# Side-chain changes in a minibinder designed against UreE

The starting design was a 90-residue minibinder that could not be placed with confidence on its target, the urease accessory protein UreE from Weeksellaceae. All structures and binding effects described here were predicted by computation rather than measured.

Target sequence: MENQLVIIDEIQSKTEEVENILDQLTIEWFEIRKQKITRKTTAGLTLELRLQTKNEWQNGDRLFHENKLIALVYIKPCLCIQFSAKSKSDAADFCYFVGNRHLPIYWKNDDDNQLLLPYDGRMYEQLLTRYQDKIQLVEAQLISEFLLKNLVKN

Starting binder sequence: QKKKKRSDDQQFIQFIYLLGRMLDEFREFFDDNLDDDDDGDAVSDFFYLVDDVFNSGDSDDEVRDRKLDNAAQLFLDLLDKYRRYRRRRR

The predicted pose of the binder on its target:
């Protein structure tokens, strides 16, 4: 029997409730605006997804087929440049500098003031030279909800 | 569905990032349109105030925050003058 393609027919945003689903469809942080994705899940199921009315894929998006929850979207952690401020003044200086250069900056998570950029070798060298021990490389998840360019409201 | 509220420090940091972006985008506008009339010194004062904030050090966070609030207010005043200038261009 040939492999079966499951066409996702409904996408719902994540909820605050913990989902009891084990399967994940993994995408890269830079794929969140792809209109069509065909990819195997962690469990080996091949899915076809289309954005339809959404502007981008979001981490935790719930993927349905015939009213059955099939998988969750998972945005893969990637190599990032992390800035670790020791004071509000440090963070403000960094954010003014990177904002002036139109660099994409993310909060690492809700609970601290660490900041992330997607890795770029030239940018890493520039930031390392300027900020020294406040810069390090980490693997982290870049979530559009945490993008500083986005306004706070929803 | 309830969203987690960002702290005052996070909101401030995001504001500074957005301010940096806006200043780059509007730099040529400010240089060309506010240079030597009644409002010309406001552009210089704003950049001086921003520079003072980032070069004053960390002696007192409340003083630094007040300076940044003043810079933000002056920036908003400059944008309002830009809107009025654009309405009068003929």
């Amino acid at each position: 029997m040939e492999n079966q393609l499951v066409i996702i027919d409904e996408i719902q945003s994540k909820t605050e409730e913990v989902e009891n689903i084990l399967d994940q469809l993994t995408i890269e942080w830079f794929e969140i605006r792809k209109q069509k994705i065909t990819r195997k899940t962690t469990a080996g199921l091949t899915l076809e997804l289309r954005l339809q009315t959404k502007n981008e894929w979001q981490n935790g998006d719930r993927l349905f087929h015939e009213n059955k929850l099939i998988a969750l979207v998972y945005i893969k952690p990637c190599l990032c440049i992390q800035f670790s401020a020791k004071s509000k003044s440090d963070a403000a200086d960094f954010c003014y500098f990177v904002g002036n250069r139109h660099l994409p900056i993310y909060w690492k998570n809700d609970d601290d003031n660490q900041l992330l950029l997607p890795y770029d070798g030239r940018m890493y060298e520039q930031l390392l030279t300027r900020y020294q021990d406040k810069i390090q490389l980490v693997e982290a998840q870049l979530i559009s909800e945490f993008l500083l360019k986005n306004l706070v409201k929803n | 569905q309830k969203k987690k509220k960002r702290s005052d420090d996070q909101q401030f940091i995001q504001f500074i990032y957005l301010l940096g972006r806006m200043l780059d985008e509007f730099r040529e506008f400010f240089d060309d349109n506010l240079d030597d009339d009644d409002d010309g010194d406001a552009v210089s004062d704003f950049f001086y105030l921003v520079d003072d904030v980032f070069n004053s050090g960390d002696s007192d966070d409340e003083v630094r925050d007040r300076k940044l609030d003043n810079a933000a207010q002056l920036f908003l005043d400059l944008l309002d003058k830009y809107r009025r200038y654009r309405r009068r261009r003929r």

In each round, a script made changes to the running best binder, and the variant was compared with that design.

## Round 1: Arg6Tyr and Tyr17Ala

Arg6Tyr altered a binder loop and Tyr17Ala altered helix 1; neither original residue had assignable contacts. Predicted binding went down, and the starting design was kept. The variant also lacked a reliable placement, so contacts could not explain the decline.

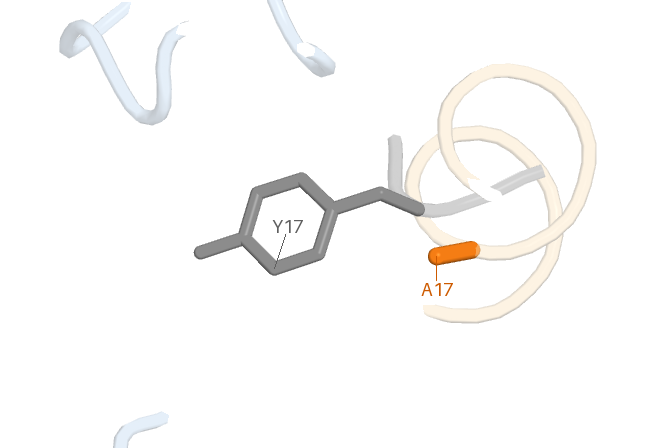
Tyr17Ala, with the old binder overlaid on the new pose, the old side chain gray and the new one orange; target residues, blue in close-ups, are too distant to be drawn here. Each close-up shows one of several predicted models, with close polar atoms joined by dashes; the description keeps to bonds found in a majority of the models.

## Round 2: Gln1Arg and Tyr17Gln

Gln1Arg, at the binder's N terminus, accompanied Tyr17Gln, again with no known contacts beforehand. The modelled interface was worse than that of the running best, and both changes were dropped. Placement remained uncertain. Two declines involving binder Tyr17 hinted that its ring was useful, although neither round isolated it.

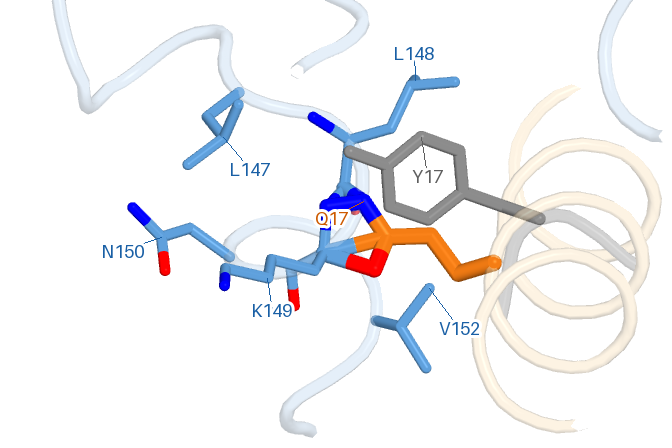
Tyr17Gln, with the old binder overlaid on the new pose near target Leu148, Lys149 and Asn150.

## Round 3: Lys2Pro and Arg21Asn

Lys2Pro in the N-terminal loop and Arg21Asn in helix 1 replaced residues whose partners were still undefined. Together they had little effect on predicted binding and were not retained. The variant could nevertheless be placed: binder Asn21 hydrogen-bonded to the target's Gly99 backbone and His102, while Pro2 found no consistent partner.

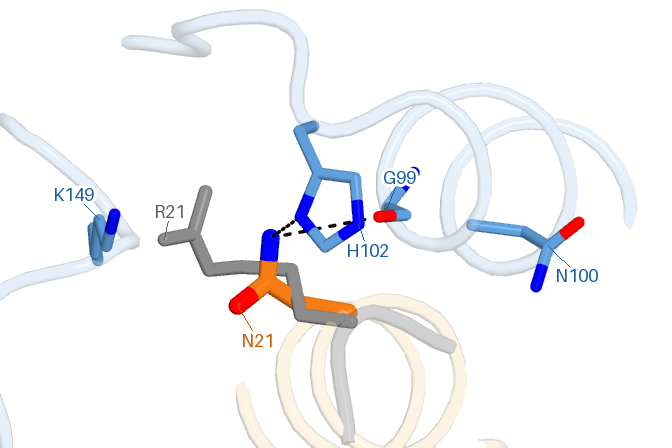
Arg21Asn with target Gly99, Asn100, His102 and Lys149.

## Round 4: Arg64Phe

Arg64Phe exchanged a charged helix 3 residue, with no established contacts, for an aromatic one. Predicted binding went up, and the variant became the running best. The binder now had a defined position, yet its Phe64 made no persistent target contact. An indirect effect on helix packing was possible, but the contacts did not explain the gain.

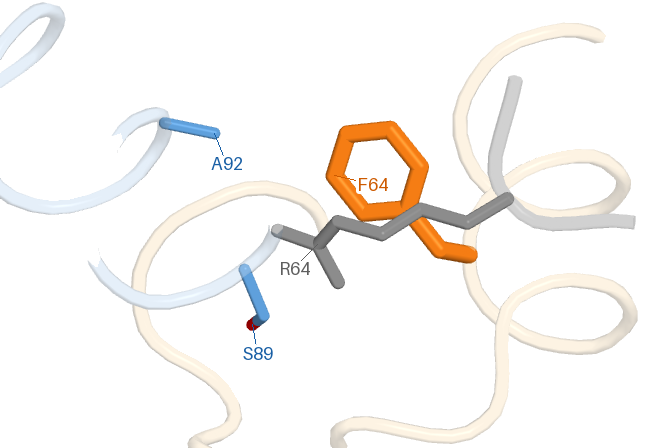
Arg64Phe with target Ser89 and Ala92.

## Round 5: Arg21Glu and Gly57Ala

Arg21Glu was paired with the loop change Gly57Ala. Binder Arg21 had lain against target Gly99, His102 and the similarly charged Lys149, sharing a backbone hydrogen bond with Gly99; binder Gly57 had grazed target Ser89. The predicted interface was far worse than that of the running best, and the pair was discarded.

The binder no longer had a dependable pose. Although an acid near target Lys149 might have seemed attractive, losing arginine's packing or glycine's backbone freedom may have mattered more.

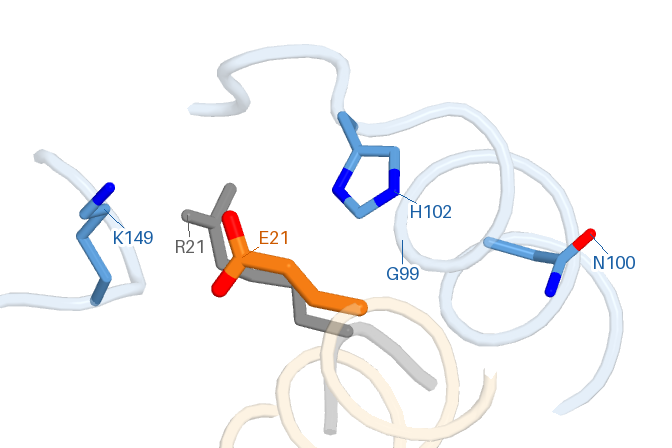
Arg21Glu with target Gly99, Asn100, His102 and Lys149.

## Round 6: Lys4Leu and Ile16Tyr

Lys4Leu replaced a loop residue that formed salt bridges with target Asp110 and Asp111. Ile16Tyr enlarged a helix 1 residue resting on target Ala92, Cys95 and Tyr96. The changes impaired predicted binding and were not kept. Placement again became uncertain, perhaps because the salt bridges were gone or because tyrosine was too bulky to sit against the target helix.

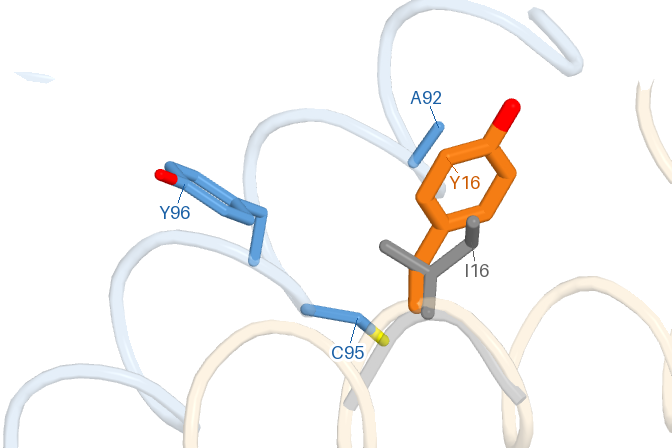
Ile16Tyr with target Ala92, Cys95 and Tyr96.

## Round 7: Ile13Leu, Leu18Asn, Met22Tyr and Asp61Glu

Ile13Leu, Leu18Asn and Met22Tyr in helix 1 came with Asp61Glu in helix 3. Binder Ile13 had contacted target Ala91, Cys95, Trp107, Asn113 and Leu115. Leu18 had met target Lys149, Met22 had no regular partner, and Asp61 had brushed target Lys88. Predicted binding rose, and all four changes were carried forward.

The binder shifted, seating Leu13 against target Ala91, Ala92, Cys95 and Trp107. Asn18 hydrogen-bonded to the target backbone at Lys149 and Leu151, while Tyr22 hydrogen-bonded to target Asn150 and lay against Val152 and Lys153. Glu61 made only glancing contacts. Polar groups plausibly suited this target loop's available backbone, although no single change could be credited.

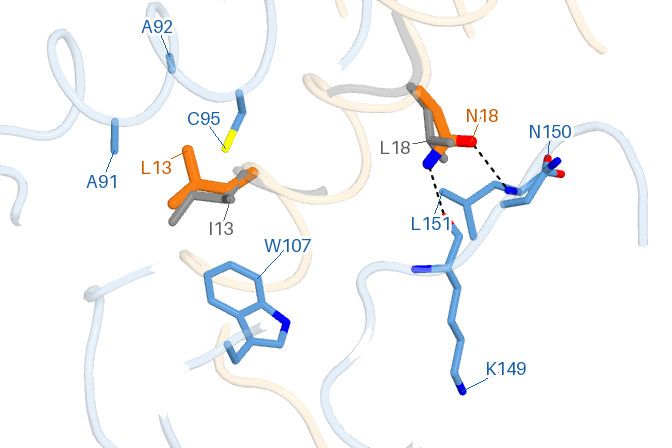
Ile13Leu and Leu18Asn with target Ala91, Ala92, Cys95, Trp107 and Lys149 to Leu151.

## Round 8: Arg21Asn

Arg21Asn alone shortened a residue that touched target Gly99 and hydrogen-bonded through its backbone to target His102. The computed interface was poorer than that of the running best, so arginine stayed. Asn21 preserved those contacts and added hydrogen bonds to both target residues. The contacts therefore did not account for the loss, and extra hydrogen bonds were no guarantee of a better prediction.

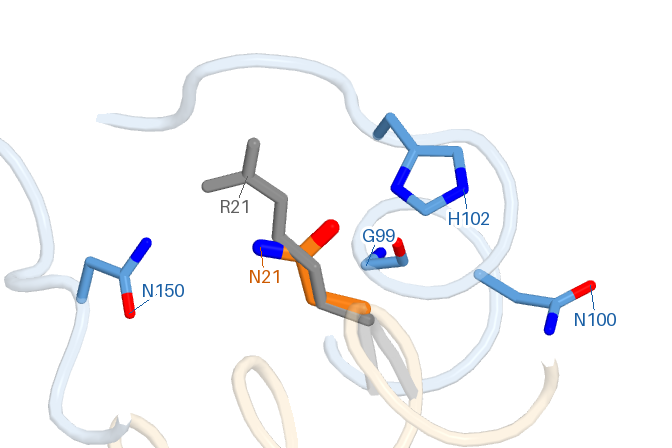
Arg21Asn with target Gly99, Asn100, His102 and Asn150.

## Round 9: Arg21Gly

Arg21Gly removed the same side chain from beside target Gly99 and His102. It weakened predicted binding and was rejected. Gly21 made only a backbone hydrogen bond with target Gly99, and binder Arg83 lost its bond to the target's Leu151 backbone. Together with the asparagine and glutamate variants, this suggested a preference for a long, helix-compatible side chain without negative charge.

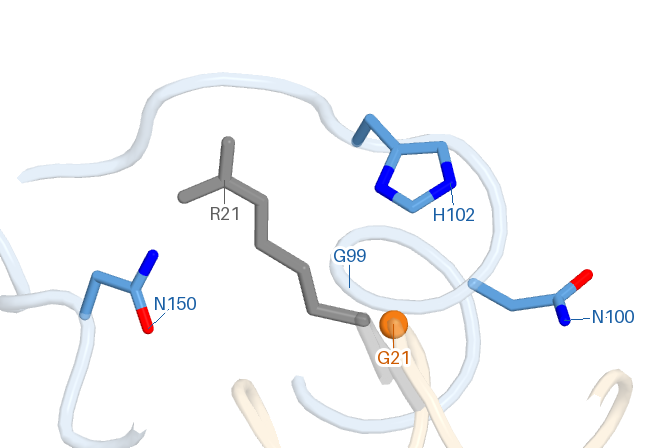
Arg21Gly with target Gly99, Asn100, His102 and Asn150.

## Round 10: Gln14Ile and Ile16Ala

Gln14Ile and Ile16Ala both fell in helix 1. Gln14 had touched target Leu148 and Lys149, hydrogen-bonding to the latter's backbone, and Ile16 had spanned target Ala92, Cys95 and Tyr96. Expected binding went up, and both changes entered the running best.

Ile14 reached target Trp107 and Leu151, while Ala16 retained only target Ala92. Binder Asp9 gained a salt bridge with target Lys88 as Arg6 lost one with target Asp110. Isoleucine probably suited its nonpolar neighbours, and alanine may have eased the approach of the helices, but their contributions were not separated.

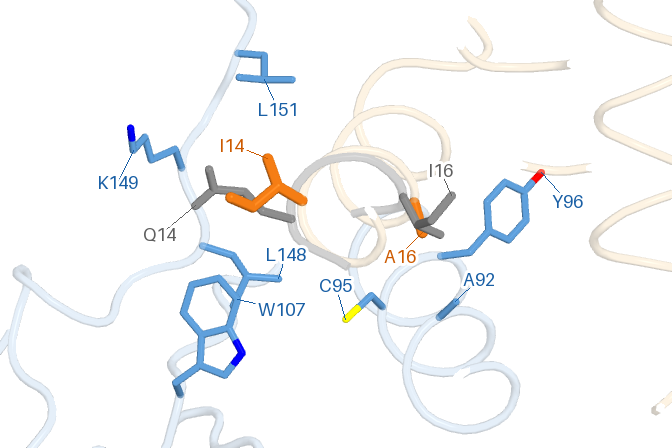
Gln14Ile and Ile16Ala with target Ala92, Cys95, Tyr96, Trp107, Leu148 and Leu151.

## Round 11: Arg6Tyr, Tyr17Ala, Arg21Asn and Val50Ala

This round combined Arg6Tyr, Tyr17Ala, Arg21Asn and, in helix 2, Val50Ala. Binder Tyr17 had nestled among target Cys95, Gly99, Leu103, Ile105 and Leu148, hydrogen-bonding to the Leu103 backbone. Arg21 had bonded to target Gly99 and His102, Val50 had skimmed target Tyr96, and Arg6 had no stable partner. The modelled interface was much worse than that of the running best, and nothing was retained.

Ala17 reached only target Cys95 and Leu148, Asn21 kept only a bond to target His102, and Ala50 disengaged. Tyr6 met target Trp107. Emptying the site occupied by binder Tyr17 was a likely, though unisolated, cause.

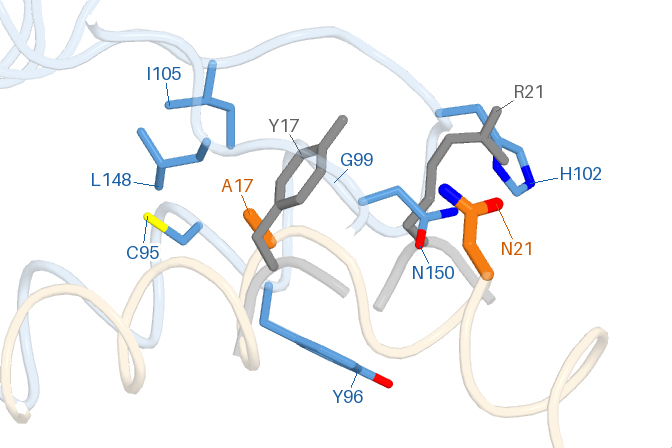
Tyr17Ala and Arg21Asn with target Cys95, Gly99, His102, Ile105 and Leu148.

## Round 12: Asp65Trp

Asp65Trp replaced a helix 3 residue that formed a salt bridge with target Lys88. It improved predicted binding and was adopted. Trp65 lay against that lysine, which binder Phe12 no longer touched, and binder Glu61 gained packing and hydrogen bonds with target Ser89. A broad ring can cover lysine's hydrocarbon stem, and this, with the new bonds nearby, may have outweighed the lost charge pair.

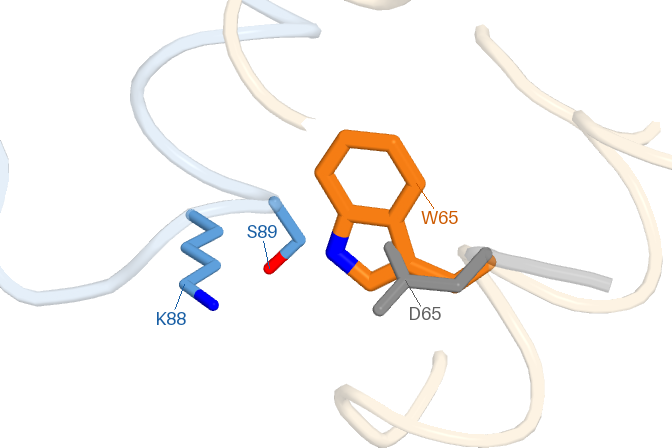
Asp65Trp with target Lys88 and Ser89.

## Round 13: Arg6Lys and Asp58Ile

Arg6Lys and Asp58Ile both altered binder loops. In the running best, Arg6 had touched target Trp107 and hydrogen-bonded to the target's Glu145 backbone, whereas Asp58 had no lasting contact. Computed binding increased, and both changes were kept. Lys6 only grazed target Trp107 and Ile58 remained unengaged, leaving the improvement unexplained by contacts.

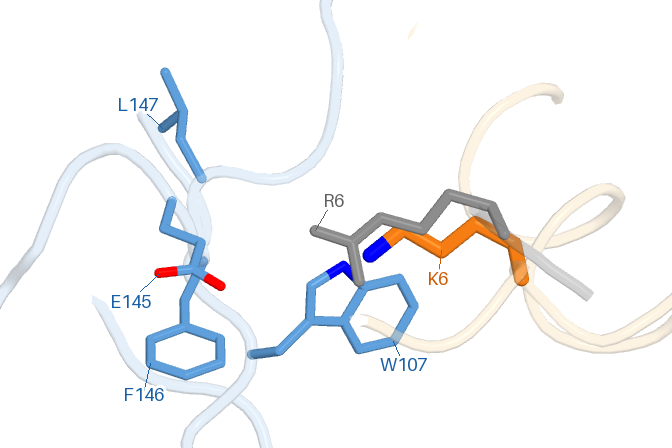
Arg6Lys with target Trp107, Glu145, Phe146 and Leu147.

## Round 14: Leu13Lys, Tyr22Ser, Leu23Ala and Phe54Tyr

Leu13Lys, Tyr22Ser and Leu23Ala in helix 1 were joined by Phe54Tyr in helix 2. Leu13 had rested on target Ala91, Ala92 and Cys95, Tyr22 on target Asn150 and Val152, and Phe54 on target Asp93 and Tyr96. Leu23 had lightly touched that same tyrosine. The predicted interface fell far below that of the running best, and the set was discarded.

Lys13 hydrogen-bonded to the target's Asp112 backbone but brought a charge beside target Ala91, Cys95 and Trp107. Ser22 lost the bond to target Asn150, Ala23 remained peripheral, and Tyr54 met target Ala92 and Tyr96. Partial charge burial and a looser hold on the target loop were both plausible costs.

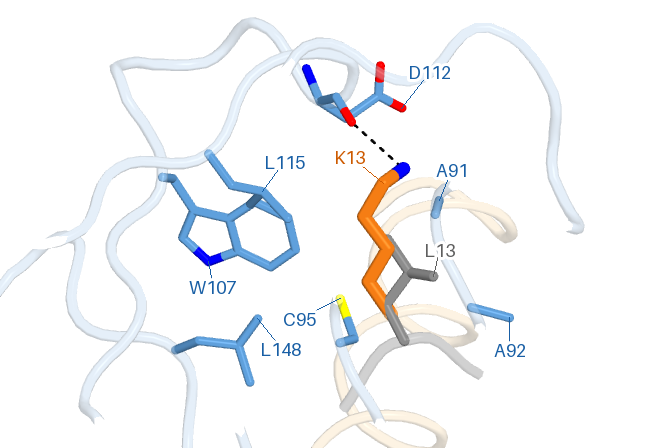
Leu13Lys with target Ala91, Ala92, Cys95, Trp107 and Asp112.

## Round 15: Leu13Ala, Arg21Asn, Asp41Asn and Trp65Asp

The changes were Leu13Ala, Arg21Asn, Asp41Asn and the reversion Trp65Asp. Leu13 had covered target Ala91, Ala92 and Cys95, Arg21 target Gly99, and Trp65 target Lys88; Asp41, in helix 2, had no consistent partner. The combination severely impaired predicted binding and was dropped.

Ala13 touched only target Trp107, Asn21 bonded to target Gly99 and His102, and Asn41 stayed unengaged. Asp65 recovered its salt bridge, but binder Glu61 lost its bonds to the target backbone. The reversion probably contributed, given round 12, as may the reduced packing at binder position 13.

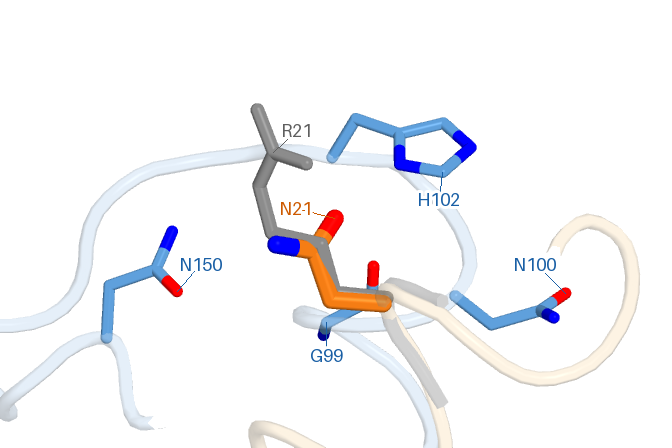
Arg21Asn with target Gly99, Asn100, His102 and Asn150.

## Round 16: Leu23Ile

Leu23Ile changed the branching of a helix 1 residue that just reached target Tyr96. Predicted binding stayed about level, and leucine was retained. Ile23 brushed target Tyr96 and Asn100, while contacts elsewhere were both gained and lost. A conservative exchange at the interface edge apparently mattered little.

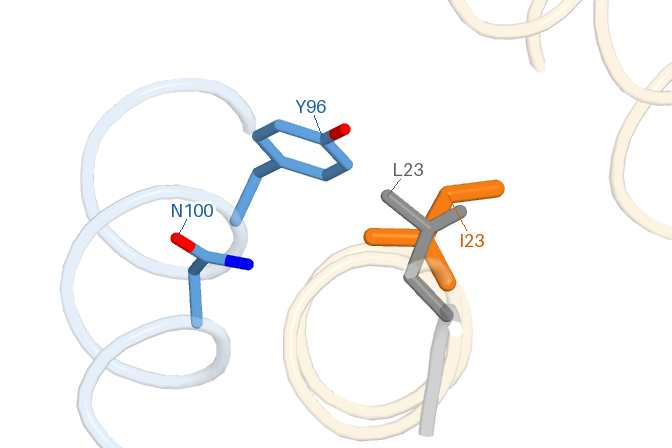
Leu23Ile with target Tyr96 and Asn100.

## Round 17: Leu13His, Ala16Thr, Leu23Ala and Phe54Gln

Leu13His, Ala16Thr, Leu23Ala and Phe54Gln all faced the target helix. Leu13 had contacted target Ala91, Ala92 and Cys95, Ala16 target Ala92, and Phe54 target Asp93 and Tyr96, with Leu23 at the fringe of that tyrosine. The interface was predicted to be far worse than that of the running best, which stood unchanged.

His13 hydrogen-bonded to target Trp107 but left target Ala92, which Thr16 still touched. Ala23 stayed marginal, and Gln54 made no sustained contact. Replacing nonpolar packing with polar groups probably hurt, although the cost could not be assigned to one position.

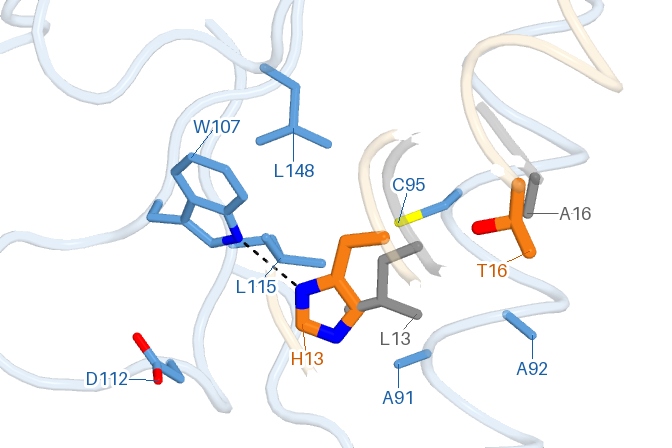
Leu13His and Ala16Thr with target Ala91, Ala92, Cys95 and Trp107.

## The final design and the target's preferences

The best design overall emerged from round 13. It carried Arg6Lys, Ile13Leu, Gln14Ile, Ile16Ala, Leu18Asn, Met22Tyr, Asp58Ile, Asp61Glu, Arg64Phe and Asp65Trp. Its interface was confidently modelled, and its predicted binding was far better than that of the starting design.

Final binder sequence: QKKKKKSDDQQFLIFAYNLGRYLDEFREFFDDNLDDDDDGDAVSDFFYLVDDVFNSGISDEEVFWRKLDNAAQLFLDLLDKYRRYRRRRR

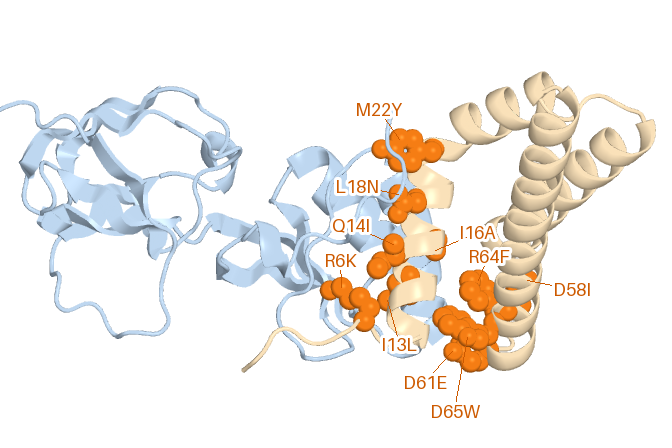
The whole final complex, with the target pale blue, the binder pale orange and side chains that differ from the start shown as orange spheres.

The predictions favored an interface carried mainly by binder helix 1. Its nonpolar centre placed Leu13 on target Ala91, Ala92 and Cys95, Ile14 against target Trp107, Leu148 and Leu151, and a small Ala16 opposite target Ala92. Binder Tyr17 supplied both aromatic packing and a hydrogen bond to the target's Leu103 backbone. Further along, hydrogen-bonding side chains at Asn18 and Tyr22 suited the target loop from Lys149 to Val152, and arginine was preferred at binder position 21.

The favored supporting contacts were largely aromatic: binder Phe54 on target Asp93 and Tyr96, Trp65 on target Lys88, and Phe64, in the final model, on target Ser89 and Ala92. Beside them, binder Asp9 paired with target Lys88, and Glu61 hydrogen-bonded along target Ser87 to Ser89.

Single changes argued against asparagine or glycine at binder position 21 and against aspartate in place of Trp65. Combined changes argued, less specifically, against removing the rings of binder Tyr17, Tyr22 or Phe54, placing a charged, polar or very small residue at 13, enlarging 16, or putting an acid at 21. Overall, the predictions favored preserving nonpolar packing over trading it for an additional hydrogen bond or salt bridge.